# Side-chain swaps in an antibody Fv against an LptE family protein

The surface covered by the binder combined strands bearing aromatic and aliphatic side chains, a helical stretch with a phenylalanine among acidic residues, and neighbouring loops. It belonged to an LptE family protein from an Acidobacteriota bacterium. All structures and changes in binding were predicted by computation, and none was measured in the laboratory.

Target: MTFRLTLASLVFLSGCGYALVGHSNFLNPSIRTIQVPAFVNRTTRVELEQRVTQSVADEFVSRGRLKLVSAPNDADVILKGSIDSFGIFPVAFNAQGRATQYQISITANIELLDHRNEDKVLWKNDQYRFTENYQVNLDSTDAFDQETRAIQDIAVRFAETLVTNLLEGF

Starting Fv: VH: QVQLVQSGAEVKKPGASVKVSCKGSGYTFLLLIIHWVRQAPGQRLEWIGEIVYNEDKNRYNQKFKGRVTLTVDISASTAYMELSSLRSEDTAVYYCARYNLFVRGLIIWGQGTLVTVSS VL: DVVMTQSPLSLPVTPGEPASISCRSSQSLVDSNGFNFLNWYLQKPGQSPQLLIYGAFILFSGVPDRFSGSGSGTDFTLKISRVEAEDVGVYYCMQSLQTPPTFGQGTKVEIK

This is the structural model for those sequences.
């Protein structure tokens, strides 16, 4: 009998998970179209905004829940983003002292706006963090080619995680 | 092979301008950050500036700001450095080099362009 | 500007023997993640510079493992465990943490 009261107290204490506007699975079924304008790039990394924007757009198309549109007037919601930081640093080394693994991080400011309702914020995260470890080949492959592949791969993984969070919740 | 090929040597008089080209091959030029570095005879390497594919994000060494302009022609895969109001102390070999984000440094260098400023 | 100071400026070496080059910066080159923005370049006679080491100690692709780097913050060292004839040239350290990036004076390594 005494343990039942303890369990009930824990359940009540766990109810303080107050979220920002737009809980998981928060999109009104009448929201059907989305525009993804080019992300603002506040980093020095060339083409990062193009890679991220295209990967996010491609992910929405792949999911099919919302129709991607190019004109703001056709959009029910607008996904605005900025890439505020981009970091790469080595985290693993072989016996010869060459890097074999890098950690890549992106910090972004993301807003989902209800364009039908004067761009009221449905969801916002101004410290959206994405971090992934990226393996590099140990051979003499051109470091330029590895960098280009890594940026594209990370853009895809960033997009997958972000769109999942927006459509399905955390 | 990834390469940066620079324009040929130039001889200029004081007060003139020079424009050095740096043509990329063997890669997608849009993903490049190009740095410019010079080396006067018997002197250390000196950084001039960097161009990101978007010219409004260029950084310049303040020593050269106002005299140096960095530009890019994406369709030609070519970066340019223009140095104006030339002086005899601008006599140097001028290099372009490709920046790499993993390395945080210059991994591919052009062959260099000798610019001689003499009266 | 961050001042980079190399020592020695001239380093005659015997093939097969070790060599050591010092580089000191006027400001710390380490960031909050522990990464040192210090690179080593070799300029062989008549050639463009080539990268040897980045992050103070990380060997670049294709560089022989007789090269090694050490140090952190303001004091850095390049070592060649066994100098070969192809290692002659001028070695430069470069910092890239602060704008403008700056180079050391160079260390001329030559066979004596």
């Amino acid at each position: 009998m005494t343990f039942r009261l303890t369990l009930a107290s824990l359940v009540f204490l766990s109810g303080c998970g107050y979220a920002l506007v737009g809980h998981s699975n928060f999109l009104n079924p009448s929201i059907r179209t989305i525009q993804v304008p080019a992300f603002v790039n506040r980093t020095t990394r060339v083409e990062l905004e193009q890679r991220v924007t295209q990967s996010v757009a491609d992910e929405f198309v792949s999911r099919g829940r919302l129709k991607l549109v190019s004109a703001p007037n056709d959009a029910d919601v607008i996904l605005k983003g900025s890439i505020d930081s981009f970091g790469i640093f080595p985290v693993a080394f072989n016996a010869q002292g060459r890097a074999t693994q890098y950690q890549i991080s992106i910090t972004a400011n993301i807003e989902l706006l209800d364009h039908r309702n004067e761009d009221k914020v449905l969801w916002k995260n101004d410290q959206y963090r994405f971090t992934e470890n990226y393996q590099v080949n140990l051979d003499s492959t051109d470091a330029f080619d590895q960098e280009t592949r890594a940026i594209q791969d990370i853009a895809v993984r960033f997009a997958e995680t972000l769109v999942t969070n927006l459509l399905e919740g955390f | 092979q990834v390469q940066l090929v620079q324009s040929g040597a130039e001889v200029k008089k004081p007060g003139a301008s020079v424009k050095v080209s740096c043509k990329g091959s063997g890669y997608t030029f849009l993903l490049l950050i190009i740095h410019w570095v010079r080396q006067a005879p018997g002197q250390r390497l000196e950084w001039i500036g960097e161009i990101v594919y978007n010219e409004d994000k260029n950084r310049y060494n303040q020593k050269f700001k106002g005299r140096v302009t960095l530009t890019v022609d994406i369709s030609a895969s070519t970066a340019y450095m223009e140095l104006s109001s030339l002086r005899s102390e601008d006599t140097a070999v001028y290099y372009c080099a490709r920046y790499n984000l993993f390395v945080r440094g210059l991994i591919i260098w052009g062959q260099g362009t000798l610019v001689t400023v003499s009266s | 500007d961050v001042v980079m100071t190399q020592s020695p400026l001239s380093l005659p070496v015997t093939p097969g023997e070790p060599a050591s080059i010092s580089c000191r910066s006027s400001q710390s080159l380490v960031d909050s993640n522990g990464f040192n923005f210090l690179n080593w370049y070799l300029q062989k006679p008549g050639q463009s510079p080539q990268l040897l080491i980045y992050g103070a100690f990380i060997l670049f692709s294709g560089v022989p493992d007789r090269f090694s780097g050490s140090g952190s913050g303001t004091d850095f060292t390049l070592k060649i465990s066994r100098v070969e004839a192809e290692d002659v040239g001028v070695y430069y350290c470069m910092q890239s943490l602060q704008t403008p990036p700056t180079f050391g004076q160079g260390t001329k390594v030559e066979i004596k």

Numbering is sequential along each chain and follows no antibody scheme. Binder residues are marked VH or VL, and unmarked residues belong to the target.

## Trial 1: VL N33R + VL F35M

In CDR-L1, VL Asn33 lay against Phe89 and VL Phe35 against Pro90. Next to the starting design, the variant was predicted to bind far worse. It could not be placed reliably, and the start remained the working design. A long cation and the loss of a ring may have suited this nonpolar strand poorly.

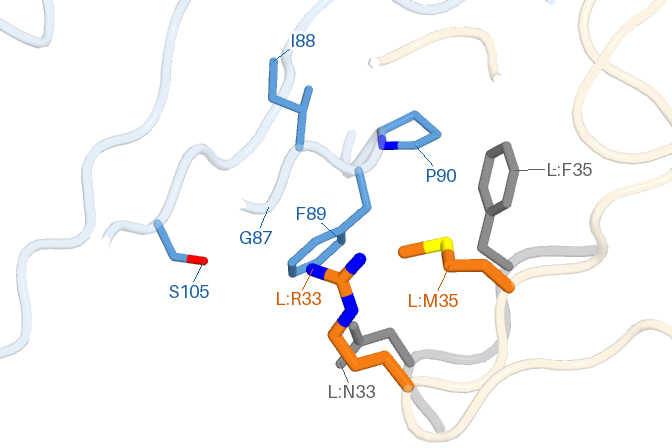
VL N33R + VL F35M overlaid on the earlier pose near Phe89 and Pro90, with old side chains gray, new ones orange and target residues blue. Here and below, any dashes link polar atoms that lie close in one sampled model; the text counts only contacts that most of the models share.

## Trial 2: VH R98I + VH L101N

In CDR-H3, VH Arg98 touched Phe144 and formed a salt bridge with Glu147. VH Leu101 touched Arg45, Ile88 and Glu147, its backbone hydrogen-bonding to the last. Introducing both swaps gave much looser predicted binding. No dependable complex emerged, possibly because Glu147 had lost its charge partner.

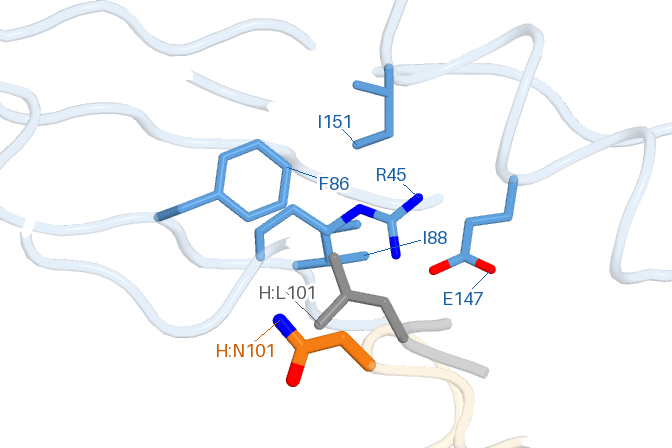
VH L101N overlaid on the earlier pose near Arg45, Ile88 and Glu147.

## Trial 3: VH R104S + VL Y54A

VH Arg104 in CDR-H3 hydrogen-bonded to the Ile88 backbone, and framework VL Tyr54 to Tyr102. The swaps seemed to diminish predicted affinity sharply. The binding geometry became uncertain, and the shorter side chains probably could not reach the former partners.

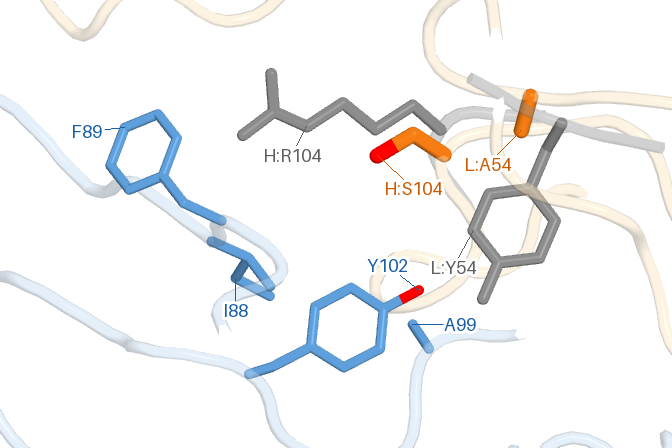
VH R104S + VL Y54A with Ile88, Phe89 and Tyr102.

## Trial 4: VH N100H + VL D31H

VH Asn100 in CDR-H3 hydrogen-bonded to the Ala143 backbone, while VL Asp31 in CDR-L1 had no stable contact. The computed verdict was far better binding, and the variant became the working design.

VH His100 kept the hydrogen bond and added packing against Leu138, Phe144 and Glu147. VL His31 met Phe89, as VH Arg104 now did too. Histidine offers both polar atoms and a flat ring, which plausibly enlarged the contact at both sites, although the two contributions could not be separated.

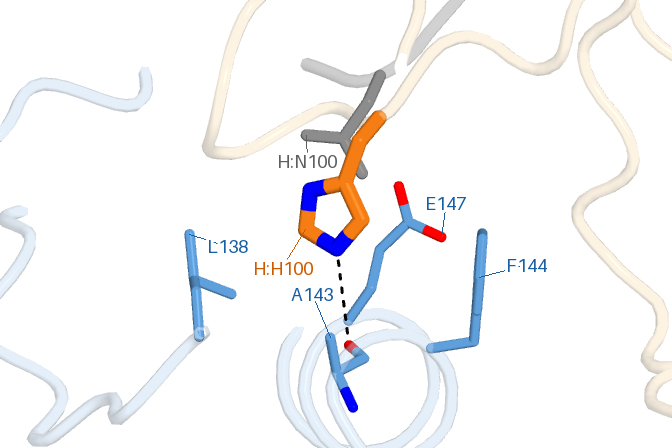
VH N100H with Leu138, Ala143, Phe144 and Glu147.

## Trial 5: VH L30K + VH Y99L

VH Leu30 in CDR-H1 made no lasting contact, and VH Tyr99 in CDR-H3 only grazed Arg45 and Glu147. Next to the working design, the variant was predicted to bind better, and both swaps were carried forward.

VH Lys30 still had no regular partner, and VH Leu99 merely brushed Arg45, Phe144 and Glu147. Elsewhere, Arg45 gained a salt bridge with VH Glu50 and packing from VH Ile33, while VH Tyr53 hydrogen-bonded to Asn41. VH Glu55 also no longer sat near the like-charged Glu49. The benefit was therefore probably indirect, arising as neighbouring loops resettled.

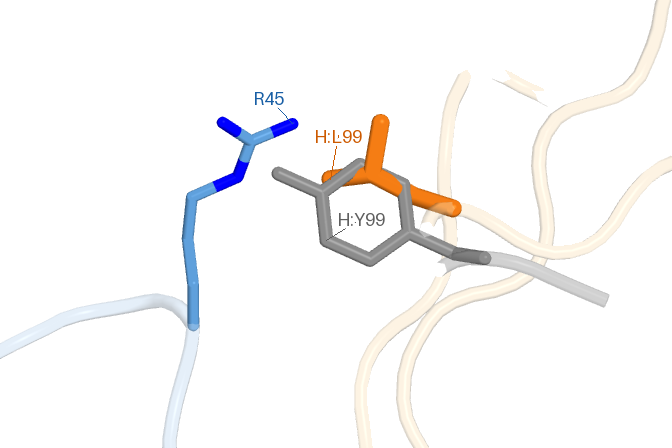
VH Y99L with Arg45.

## Trial 6: VH F29I + VH L101S

VH Phe29 in CDR-H1 had no consistent partner. VH Leu101 now touched Val46 and Glu147, retaining its backbone bond. With both swaps introduced, predicted binding held about steady, and the working design was kept.

VH Ser101 preserved the backbone bond and added hydrogen bonds to Arg45 and Glu147, but the three contacts gained in trial 5 disappeared. The polar gains may have offset those losses.

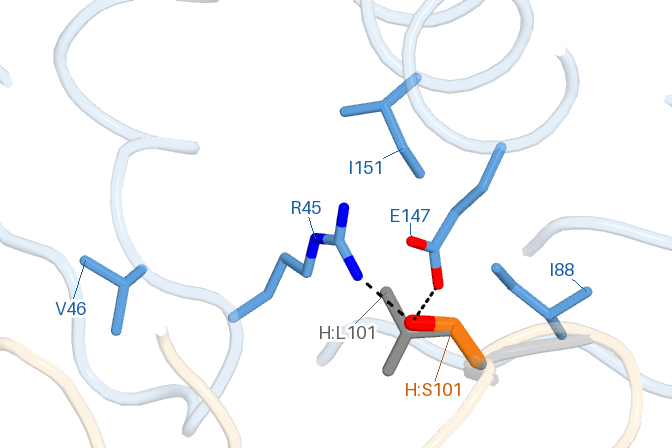
VH L101S with Arg45, Val46 and Glu147.

## Trial 7: VH E50A + VL S61I

VH Glu50 in CDR-H2 paired with Arg45. VL Ser61 in CDR-L2 touched Asp139 and Ser140 and hydrogen-bonded to the latter's backbone. The swaps appeared to reduce modelled affinity greatly.

VH Ala50 lost hold of the target, and VL Ile61 rested against Leu138 and Ser140 without the hydrogen bond. Nonpolar packing apparently could not replace the two polar links.

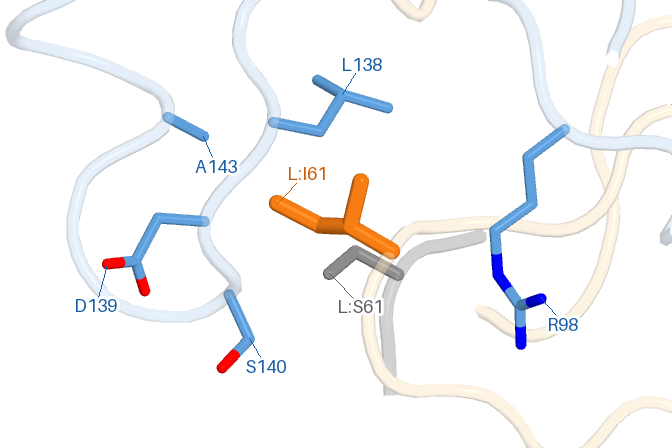
VL S61I with Leu138, Asp139 and Ser140.

## Trial 8: VH I107M + VL Y54V

VH Ile107 in CDR-H3 touched Phe144, and VL Tyr54 hydrogen-bonded to Tyr102. The prediction was essentially no difference, so neither swap was adopted.

VH Met107 reached both Ala143 and Phe144, whereas VL Val54 made no stable contact. Unless methionine compensated, the tyrosine's bond was dispensable, which pointed to VH R104S as the likelier cause of the loss in trial 3.

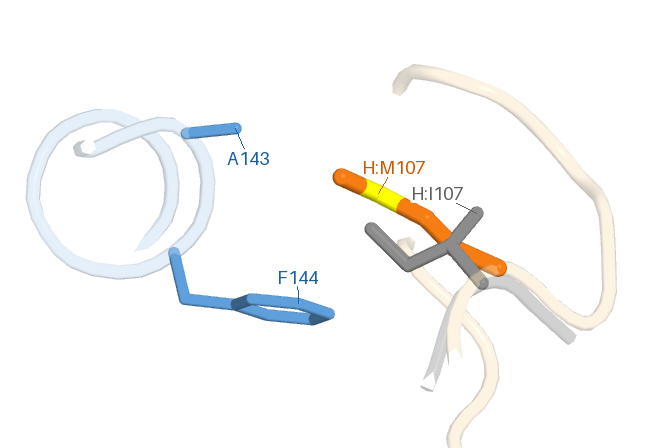
VH I107M with Ala143 and Phe144.

## Trial 9: VH F102M + VL I58Y

VH Phe102 in CDR-H3 sat among Ile88, Tyr102, Val136, Glu147 and Ala150. VL Ile58 in CDR-L2 contacted Pro90, Phe93, Arg98 and Ala99. Compared with the working design, the variant was predicted to bind far worse.

VH Met102 kept the strand contacts but lost the helical Glu147 and Ala150. VL Tyr58 gained a hydrogen bond to the Pro90 backbone but lost Arg98, and the VH Glu50 salt bridge also vanished. The phenyl ring may have spanned strands and helix better than a flexible methionine.

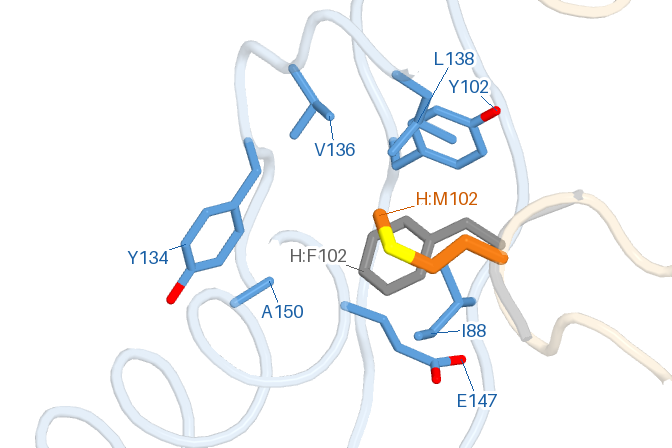
VH F102M with the target's Ile88, Tyr102, Val136, Glu147 and Ala150.

## Trial 10: VH Y53R + VL I58V

VH Tyr53 in CDR-H2 hydrogen-bonded to Asn41 and Glu49 and lay against Val46, Glu47 and Glu49. VL Ile58 occupied the patch around Pro90 and Phe93. Introducing the pair loosened predicted binding markedly.

VH Arg53 made only a salt bridge with Glu47, VL Val58 lost Pro90, and VH Glu50 parted from Arg45. One new charge pair was probably a poor exchange for these contacts.

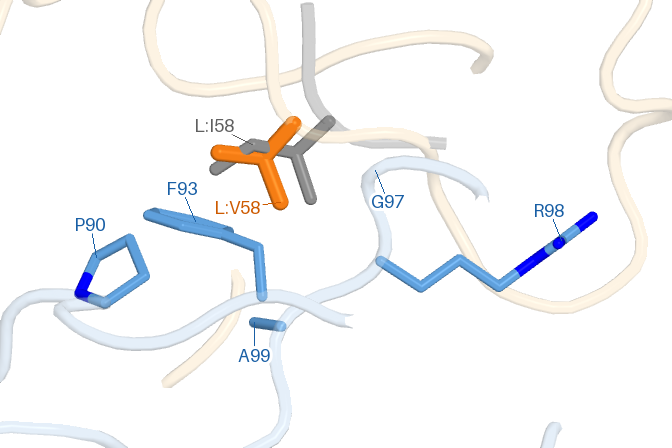
VL I58V with Pro90, Phe93, Arg98 and Ala99.

## Trial 11: VH L101Y + VH I108F

Within CDR-H3, VH Leu101 touched Val46 and Glu147, and VH Ile108 touched Phe144. The swaps seemed to cut predicted affinity severely. Without a reliable pose, contacts could not explain the result, though two larger rings may have crowded the loop.

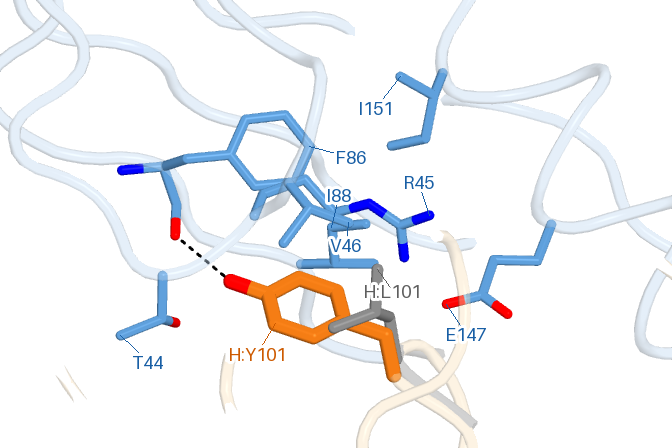
VH L101Y with Arg45, Val46, Ile88 and Glu147.

## Trial 12: VH R104F + VL I58Y

VH Arg104 bonded to the Ile88 backbone and leaned on Phe89, while VL Ile58 met Pro90, Phe93, Arg98 and Ala99. The computed call was far worse binding. The Fv found no convincing placement. Phenylalanine's side chain cannot donate arginine's hydrogen bond, and tyrosine may have fitted the isoleucine site poorly.

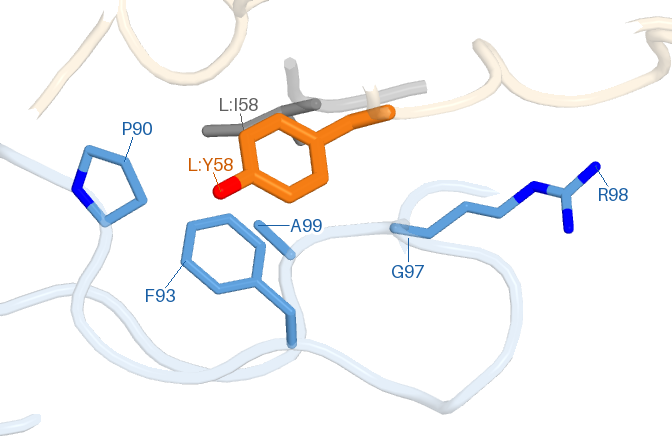
VL I58Y with Pro90, Phe93, Arg98 and Ala99.

## Trial 13: VH Y53R + VH R104Q

VH Tyr53 engaged Asn41, Val46, Glu47 and Glu49, and VH Arg104 held Ile88 and Phe89. Beside the working design, this variant bound far worse in the prediction.

VH Arg53 again paired only with Glu47, and the VH Glu50 salt bridge was again lost. VH Gln104 scarcely reached Arg45 and Ile88, suggesting that polarity without arginine's length or charge was insufficient.

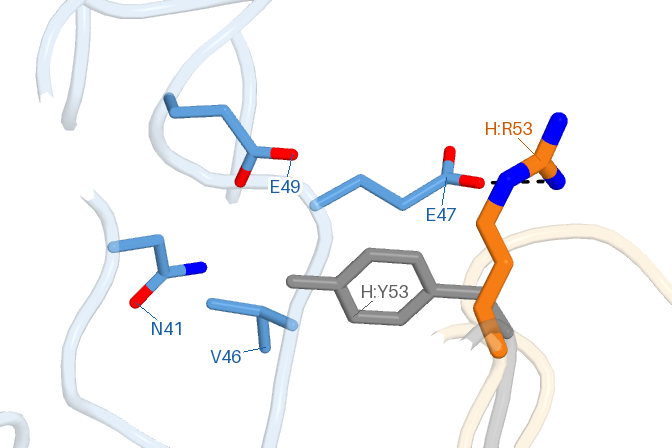
VH Y53R with Asn41, Val46, Glu47 and Glu49.

## Trial 14: VL I58S + VL S61L

In CDR-L2, VL Ile58 covered the patch around Pro90 and Phe93, and VL Ser61 met Asp139 and Ser140. Making both swaps gave much looser modelled binding. No trustworthy pose resulted. The pair probably mismatched both sites, putting a small polar group on a largely nonpolar patch and a hydrocarbon beside a polar loop.

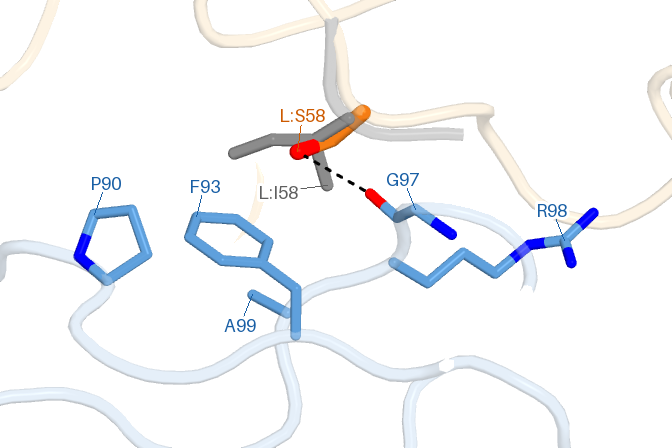
VL I58S with Pro90, Phe93, Arg98 and Ala99.

## The resulting design and the target's preferences

The best design was that of trial 5, carrying VH L30K + VH Y99L + VH N100H + VL D31H. It was predicted to bind far better than the start, with moderate confidence in the modelled interface.

Final Fv: VH: QVQLVQSGAEVKKPGASVKVSCKGSGYTFKLLIIHWVRQAPGQRLEWIGEIVYNEDKNRYNQKFKGRVTLTVDISASTAYMELSSLRSEDTAVYYCARLHLFVRGLIIWGQGTLVTVSS VL: DVVMTQSPLSLPVTPGEPASISCRSSQSLVHSNGFNFLNWYLQKPGQSPQLLIYGAFILFSGVPDRFSGSGSGTDFTLKISRVEAEDVGVYYCMQSLQTPPTFGQGTKVEIK

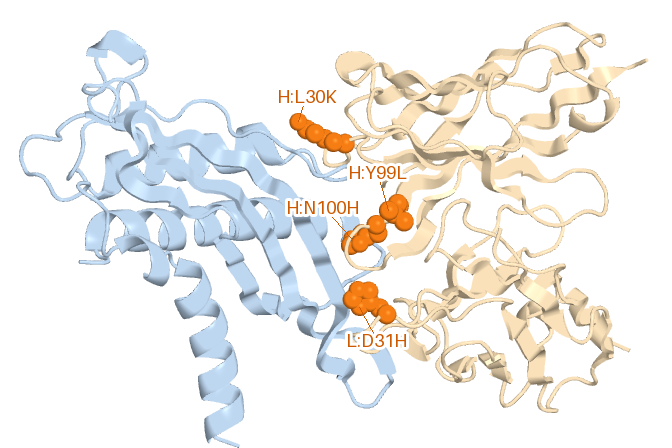
The final complex, with the target pale blue, the binder pale orange and side chains differing from the start as orange spheres.

Because all swaps came in pairs, preferences at single positions remained inferences. At the helix bearing Phe144 and Glu147, the predictions favoured a cation at VH 98, a hydrogen-bonding ring at VH 100 and a phenyl ring at VH 102. Along the strands, they favoured VH Arg104 at the Ile88 backbone, VL His31, VL Asn33 and VL Phe35 around Phe89 and Pro90, and isoleucine at VL 58. Around the loops, they favoured an acid at VH 50 facing Arg45, tyrosine at VH 53 and a small hydroxyl side chain at VL 61, with VH Lys30 and VH Leu99 together perhaps helping indirectly.

Serine at VH 101, methionine at VH 107 and valine at VL 54 were tolerated without gain. The predictions argued against removing the salt bridges, placing aromatics at both VH 101 and VH 108, replacing VH Arg104 or VH Tyr53, and making VL 58 either larger or smaller.